Editing a minibinder against an Archaeoglobales MGS-like domain-containing protein

Target, an MGS-like domain-containing protein from Archaeoglobales (possibly a single domain of it): MRALISVSSKESVAEFAAKLEEMGVEIIATEGTASYLESRGVRVKHLSEMTGLRETPELKTLYPAVYEAIFSGEIDMVVVDLYPFEDMPCVENIDVGGVSLLRAASKNYRQVMAISTPEQYEEVVENLVNGVTEEFRLKLACEAFERIARYDMAIARWFCSLCSSL

Starting binder, 69 residues: SKNMTPEQREREKRYKEARLALMISVYKFKMEGKKAMRKQGKSEAEIAAFEARVKVMGDALEAELAKFR

The predicted pose of the binder on its target:
Amino acid sequence: MRALISVSSKESVAEFAAKLEEMGVEIIATEGTASYLESRGVRVKHLSEMTGLRETPELKTLYPAVYEAIFSGEIDMVVVDLYPFEDMPCVENIDVGGVSLLRAASKNYRQVMAISTPEQYEEVVENLVNGVTEEFRLKLACEAFERIARYDMAIARWFCSLCSSL
Amino acid sequence: SKNMTPEQREREKRYKEARLALMISVYKFKMEGKKAMRKQGKSEAEIAAFEARVKVMGDALEAELAKFR
Repeated sequence: MRALISVSSKESVAEFAAKLEEMGVEIIATEGTASYLESRGVRVKHLSEMTGLRETPELKTLYPAVYEAIFSGEIDMVVVDLYPFEDMPCVENIDVGGVSLLRAASKNYRQVMAISTPEQYEEVVENLVNGVTEEFRLKLACEAFERIARYDMAIARWFCSLCSSL
Repeated sequence: SKNMTPEQREREKRYKEARLALMISVYKFKMEGKKAMRKQGKSEAEIAAFEARVKVMGDALEAELAKFR
């Protein structure tokens, strides 16, 4: 079982990743997430080792090999979080890569768990221990798309407020 | 794995599945044991000693499984 982890919330993810590793889940992470998890004693593979390509801020998770692995079920779990846009609304804080990973994982919910918030980590661990079902993966996909919808609505409201100020 | 025969790929798949099942079972045993010890009022030192013993058992079981890889 393989998990791709790319998160902005670091402290919640370290405890979760340690439990995944202890259960025998192989962890692949983006550079910042991987460096943090390693500093916390979690064994991870860097995403660049899977893709053979250096990460850049613009192409971090937007490589074809990542999406091929999600659609084939070679990656069984995607772990992303969406930082609340309202906390610091600006163009630079619009998450493209993380949203795209969640959409791809949810599109293949029959094979892939789409984890979209730290609040889900405990439930995911419980389901790994008791056996992951298609119904559980579907629930995660539903919650991921609901979260993306709220995230996009916050961004749209912000853009529209800028239009009103012209 | 692009250099592996179909037989080698199937053997590796079975090994990975068995290893995952083993490691999940060891994790479950640890967490259930810790929960029971806390309910009994065991100290954190006693719980840490139990965790260390479970780790030794888990590592030994994993090493035995690896012989069939």

The site combines a nonpolar patch, formed by target Met1, Met23, Gly24, Val25, Val125, Leu128 and Val129, with the charged target residues Arg2, Lys19, Glu22 and Glu26. The binder lays its first helix across it, and edited residues lie on that helix unless stated otherwise. All structures and binding effects described here are computed, and none is measured.

Step 1 is Leu20Ile/Ile24Val. Binder Leu20 rests on target Met1 and Gly24, and binder Ile24 on target Met23 and Val129. Set against the starting design, the variant is predicted to be inferior. It has no reliable modelled placement, so its contacts are unknown. Both edits keep nonpolar side chains, which suggests that shape or size matters at one position or both.

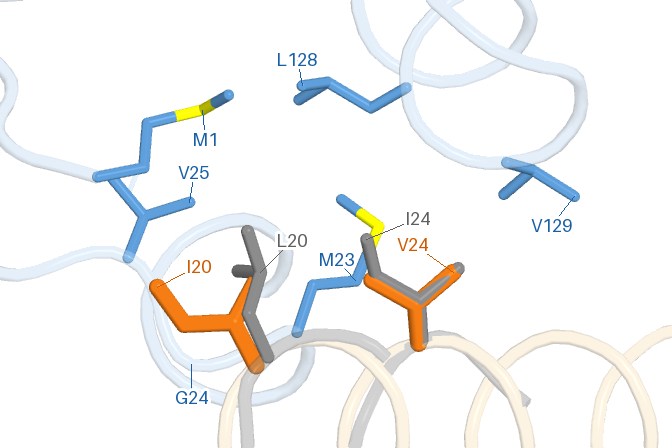
Leu20Ile/Ile24Val overlaid on the earlier pose, with old side chains in gray, new ones in orange and target residues, including Met1, Met23 and Val129, in blue. These views use one predicted model apiece and draw its polar contacts as dashes; the text goes by what most predictions agree on, which may be fewer bonds.

Step 2 is Tyr27Leu/Lys30Leu. Binder Tyr27 lies across target Lys19, Glu22, Met23, Val125 and Val129, while binder Lys30 forms a salt bridge with Glu22. The binder bearing these edits is predicted to underperform the best design so far by a wide margin. Its position on the target is uncertain. Leucine offers neither a broad ring nor a charge, and either loss could be responsible.

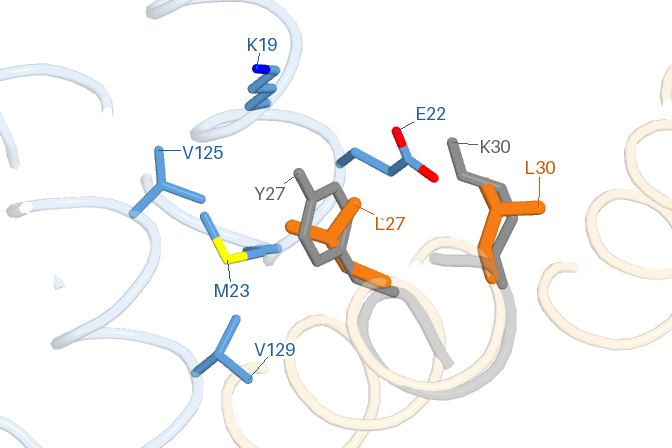
Tyr27Leu/Lys30Leu overlaid on the earlier pose, beside target Lys19, Glu22 and Val125.

Step 3, Ile24Ala/Lys30Asn, changes the isoleucine that touches target Met23 and Val129 and the lysine paired with target Glu22. Following these edits, the binder is expected to bind much more weakly. No dependable complex emerges, but alanine probably covers too little of the patch, and neutral asparagine cannot form a salt bridge.

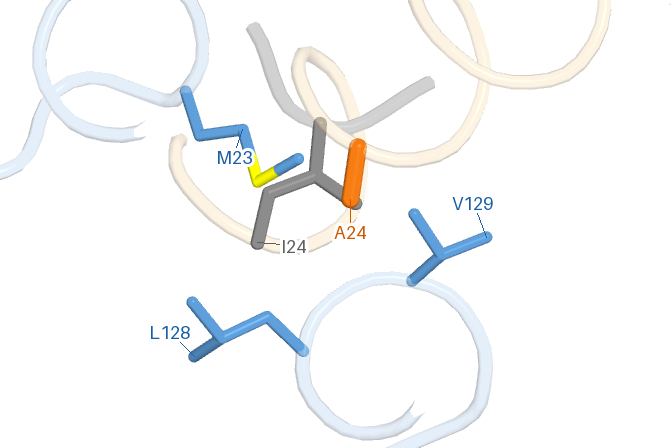
Ile24Ala beside target Met23, Leu128 and Val129.

Step 4 is Leu20Phe/Lys28Ser. The leucine contacts target Met1 and Gly24, and the lysine leans on target Val129. Compared with the best design so far, the variant has inferior computed binding. Its placement is unresolved, so the cost could come from fitting in the larger ring or from shortening the side chain next to Val129.

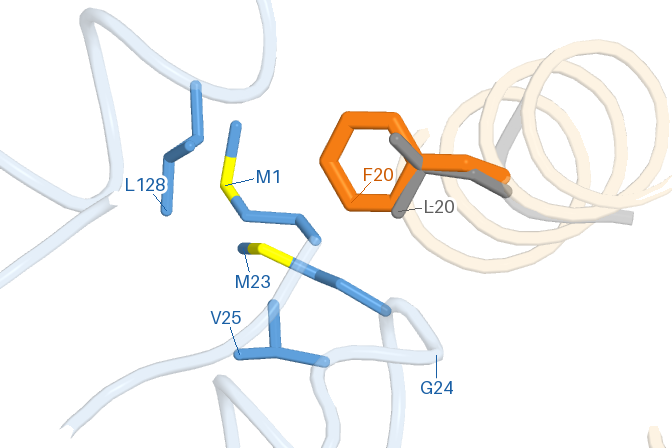
Leu20Phe beside target Met1, Met23, Val25 and Leu128.

Step 5 is Leu20Asn/Met23Arg. Binder Leu20 covers target Met1 and Gly24, and binder Met23 covers target Met23 and Gly24. The binder carrying this pair falls far behind the best design so far in the prediction. Its contacts cannot be assigned, though an amide and a charged group are likely poor partners for a nonpolar surface, since both are costly to remove from water.

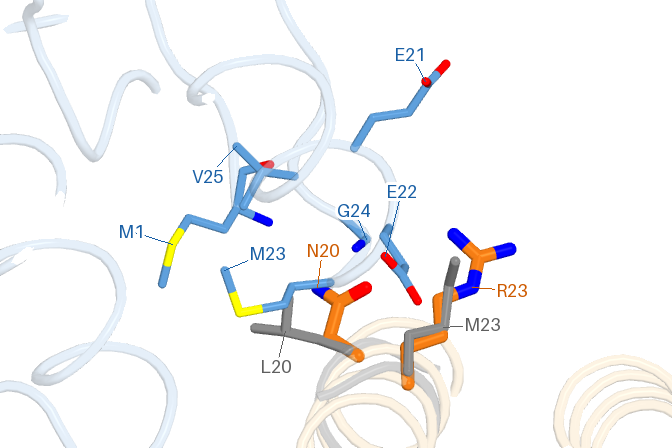
Leu20Asn/Met23Arg near target Met1, Glu22, Met23 and Gly24.

Step 6, Arg19Glu/Leu20Asn, replaces an arginine that only grazes target Gly24, along with the leucine on target Met1 and Gly24. With these edits, modelled binding is weaker. The binder finds no well-defined position. Asparagine again removes nonpolar surface at position 20, a plausible cause that cannot be separated from the charge reversal next to it.

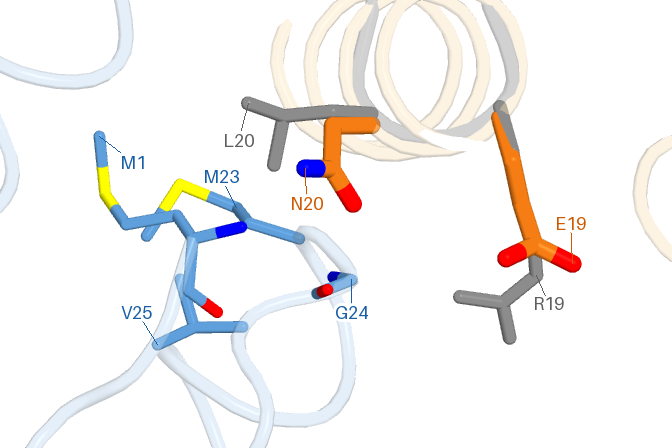
Arg19Glu/Leu20Asn overlaid on the earlier pose, near target Met1 and Gly24.

Step 7 is Arg19Asn/Met23Tyr/Ile24Val/Tyr27Asp. Between them, the old residues touch target Lys19, Glu22, Met23, Gly24, Val125 and Val129. Against the best design so far, predicted binding is far inferior. There is no trustworthy model of the complex. Aspartate at 27 would remove the ring and bring a negative charge near target Glu22, but any of the four edits may contribute.

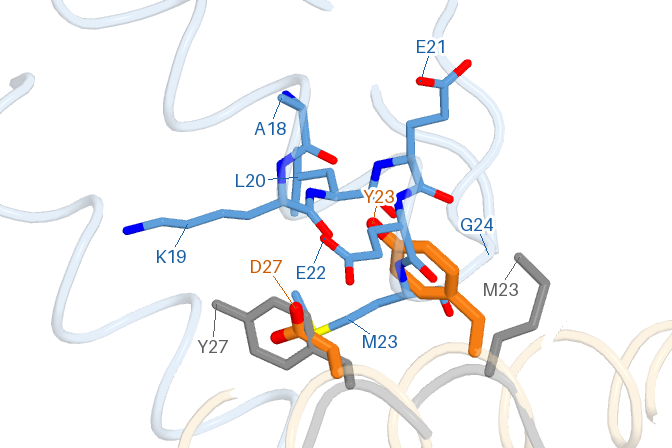
Met23Tyr/Tyr27Asp overlaid on the earlier pose, near target Lys19, Glu22 and Met23.

Step 8 is Lys16Ala/Ile24Met. Binder Lys16 sits near the like charge of target Arg2, and binder Ile24 meets target Met23 and Val129. The binder bearing these edits is computed to underperform the best design so far. Ala16 makes no lasting contact, while Met24 touches target Met1, Met23 and Leu128 and no longer Val129. Losing that contact, or ordering a more flexible side chain, may outweigh any relief from repulsion.

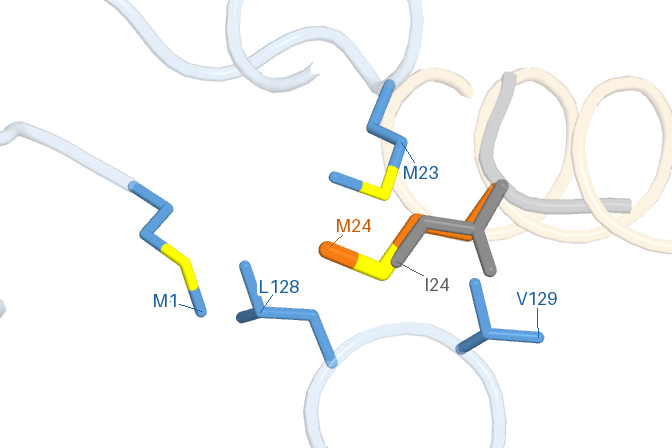
Ile24Met among target Met1, Met23, Leu128 and Val129.

Step 9, Met23Trp/Ile24Phe, puts aromatic rings in place of two residues that together cover target Met23, Gly24 and Val129. Following these edits, the binder is predicted to bind much more weakly. It cannot be placed with confidence. The rings may be too bulky for a stretch where the helix lies close to the target.

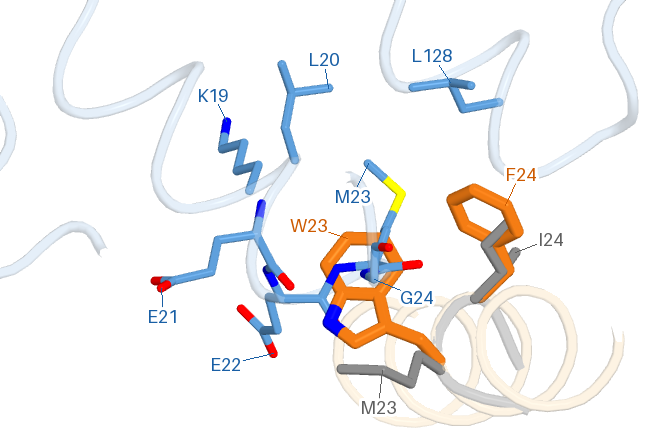
Met23Trp/Ile24Phe overlaid on the earlier pose, beside target Glu22, Met23, Gly24 and Leu128.

Step 10 is Lys16Leu/Leu20Phe. The lysine lies near target Arg2, and the leucine on target Met1 and Gly24. Set against the best design so far, the variant has superior predicted binding, and both edits are carried forward.

The binder shifts on the target. Its Leu16 lies against target Glu26 and makes a backbone-to-backbone hydrogen bond with target Met1, while its Phe20 reaches target Met1, Met23, Val25 and Leu128. Binder Arg9 gains a salt bridge with target Glu74, and binder Arg19 a hydrogen bond to the backbone of target Gly24. In exchange, binder Glu12 approaches the like charge of target Glu26, and binder Tyr27 leaves target Lys19 and Val125. Phe20 was also part of the weaker variant in step 4, so its value probably depends on its neighbours, such as an uncharged residue at 16 or a long side chain at 28.

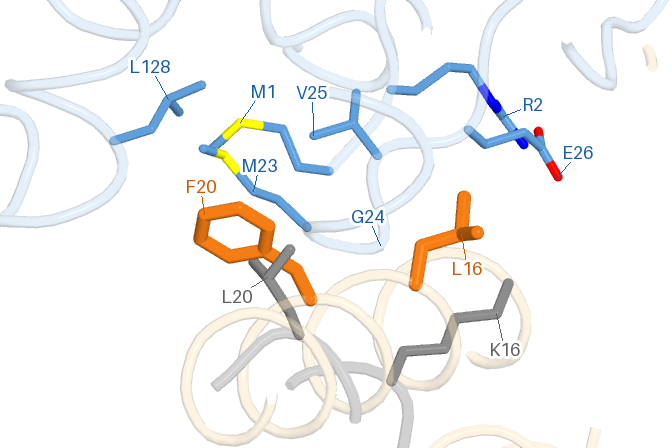
Lys16Leu/Leu20Phe beside target Met1, Arg2, Val25, Glu26 and Leu128.

Step 11 is Phe20Trp/Met23Leu. Binder Phe20 sits among target Met1, Met23, Val25 and Leu128, and binder Met23 on target Met23 and Gly24. The binder with these edits is predicted to do far worse than the best design so far. The pose moves: Trp20 now touches target Lys19, Glu22, Met23 and Val125, hydrogen bonding to Glu22, and Leu23 only brushes target Val129. The salt bridge to target Glu74 and the backbone bond to target Met1 disappear, as does the like-charge pairing with Glu26. Tryptophan may be too large for the space that phenylalanine fills, although Leu23 could share the blame.

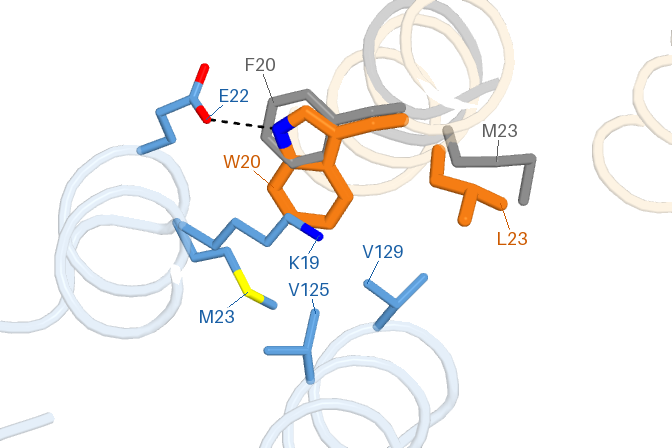
Phe20Trp/Met23Leu with the old binder overlaid on the new pose, near target Lys19, Glu22, Met23 and Val129.

Step 12 is Leu16Lys/Tyr27Phe. Binder Leu16 contacts target Glu26 and bonds through its backbone to target Met1, while binder Tyr27 rests on target Glu22, Met23 and Val129. After these edits, computed binding is much weaker. No clear binding mode remains. Lysine may restore the repulsion with target Arg2, and the missing tyrosine hydroxyl may also matter.

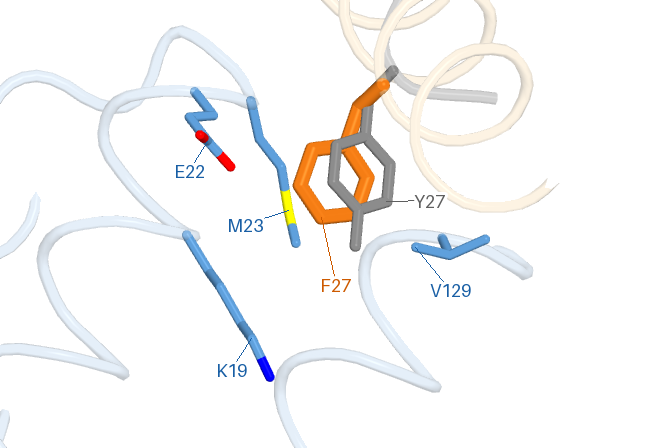
Tyr27Phe beside target Lys19, Glu22, Met23 and Val129.

Step 13 is Ser1Met/Arg9Lys/Lys28Arg/Arg69Tyr. Binder Ser1, in the opening loop, skims target Glu49 and Met50. Binder Arg9 pairs with target Glu74, and binder Lys28 touches target Val129 and hydrogen bonds to its backbone. Binder Arg69, in the closing loop, forms a salt bridge with target Glu26 but lies near target Lys45. Compared with the best design so far, the variant is predicted to be superior, and all four edits are kept.

The new binder Met1 settles on target Ile28 and Met50. Lys9 and Arg28 preserve the interactions of the residues they replace, and Tyr69 has no stable partner on the target. The added nonpolar contact is a plausible source of the gain, but no variant tests it alone.

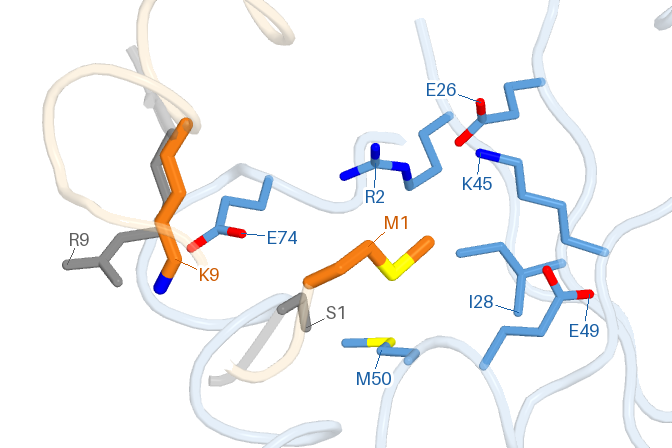
Ser1Met/Arg9Lys near target Ile28, Glu49, Met50 and Glu74.

Step 14 is Ile24Val/Glu62Asp. Binder Ile24 contacts target Met23 and Val129, and Glu62, on the binder's second helix, just reaches target Arg43. The binder bearing these edits is predicted to outperform the best design so far, and both are carried forward. Val24 keeps the same partners, Asp62 makes no persistent contact, and binder Met1 now also touches target Arg2. These contacts do not clearly explain the gain. Valine also appeared in the weaker variants of steps 1 and 7, so the accompanying edits or the earlier background probably account for those results.

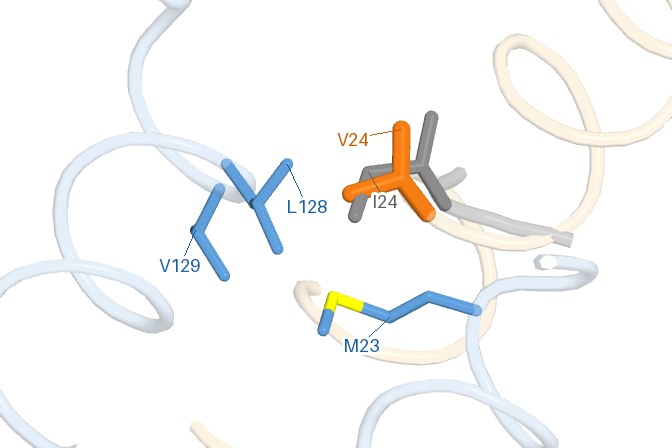
Ile24Val beside target Met23, Leu128 and Val129.

Step 15 is Lys2Arg/Glu12Gln/Arg19His/Phe20Ala. Binder Lys2, in the opening loop, lightly touches target Glu49 and Met50, and binder Glu12 by now forms a salt bridge with target Arg2. Binder Arg19 rests on target Gly24, and binder Phe20 on target Met1, Met23, Val25 and Leu128. Following these edits, binding is expected to be much weaker. The modelled arrangement is unreliable, but losing the ring and the salt bridge is a likely cause.

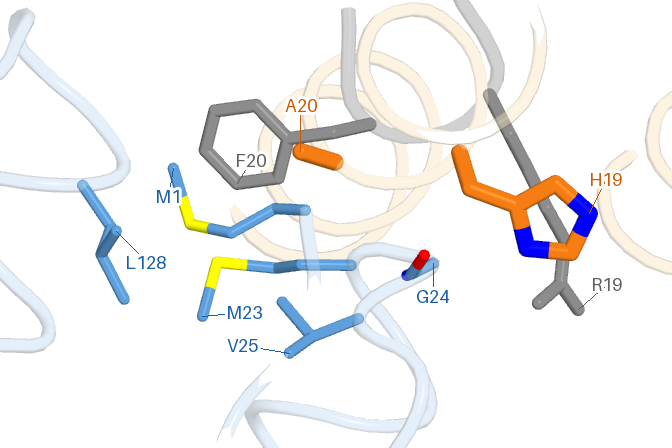
Arg19His/Phe20Ala overlaid on the earlier pose, near target Met1, Gly24, Val25 and Leu128.

Step 16, Glu12Gln/Phe20Asp, changes the partner of target Arg2 and the ring on the nonpolar patch. Set against the best design so far, the variant has far inferior computed binding. It adopts no convincing pose. Burying a carboxylate among methionines, valine and leucine would probably be costly, and glutamine gives up the charge pairing as well.

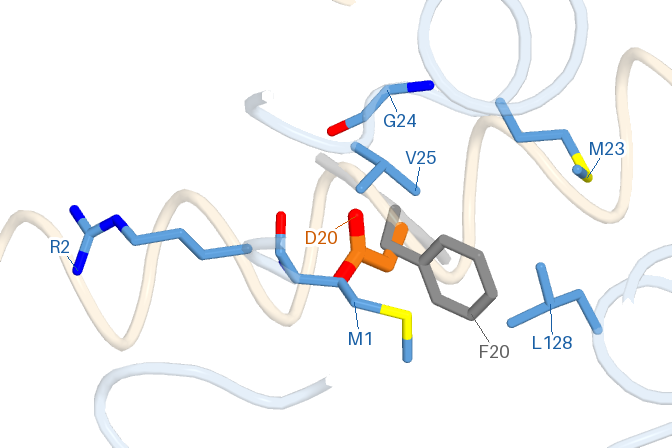
Phe20Asp overlaid on the earlier pose, near target Met1, Met23, Val25 and Leu128.

Step 17 is Lys13His/Phe20Gln. Binder Lys13 has no regular contact with the target, while binder Phe20 meets target Met1, Met23, Val25 and Leu128. The binder carrying this pair is predicted to fall far short of the best design so far. His13 also stays clear of the target, and Gln20 retains only target Met1. Binder Met1 gains a contact with target Glu74, and binder Arg19 a hydrogen bond to the backbone of target Gly24. Since position 13 is out of contact in both designs, the lost nonpolar packing at 20 is the likelier cause.

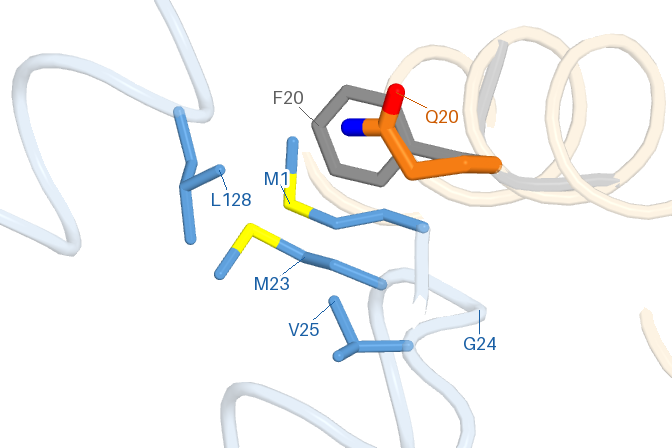
Phe20Gln among target Met1, Met23, Val25 and Leu128.

The best design overall comes from step 14 and carries Ser1Met/Arg9Lys/Lys16Leu/Leu20Phe/Ile24Val/Lys28Arg/Glu62Asp/Arg69Tyr. It is predicted to bind far better than the starting design, and its interface is modelled with confidence.

Final binder: MKNMTPEQKEREKRYLEARFALMVSVYRFKMEGKKAMRKQGKSEAEIAAFEARVKVMGDALDAELAKFY

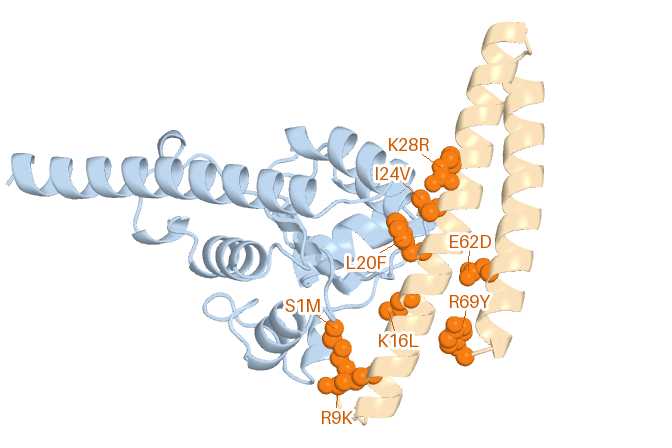
The final complex, with the target in pale blue, the binder in pale orange and side chains that differ from the start as orange spheres.

The predictions favor a helix with a closely fitted nonpolar face. At its centre is binder Phe20, on target Met1, Met23, Val25 and Leu128, accompanied by an uncharged Leu16 beside target Arg2 and Glu26. Further along, they favor methionine at binder position 23, a compact branched residue such as valine at 24, and tyrosine at 27, spanning target Lys19, Glu22, Met23, Val125 and Val129 in the final model. Around this face, binder Glu12 and Lys30 complement target Arg2 and Glu22, binder Arg19 rests on target Gly24, and a long basic side chain at 28 reaches the backbone of target Val129. A methionine at binder position 1 extends the interface to target Ile28 and Met50.

The predictions disfavor small or polar residues and tryptophan at binder position 20, large rings at 23 and 24, arginine at 23, alanine or methionine at 24, lysine at 16, and the loss of Tyr27 or Lys30. Every step combines edits, so these preferences are inferred, with the most evidence behind position 20.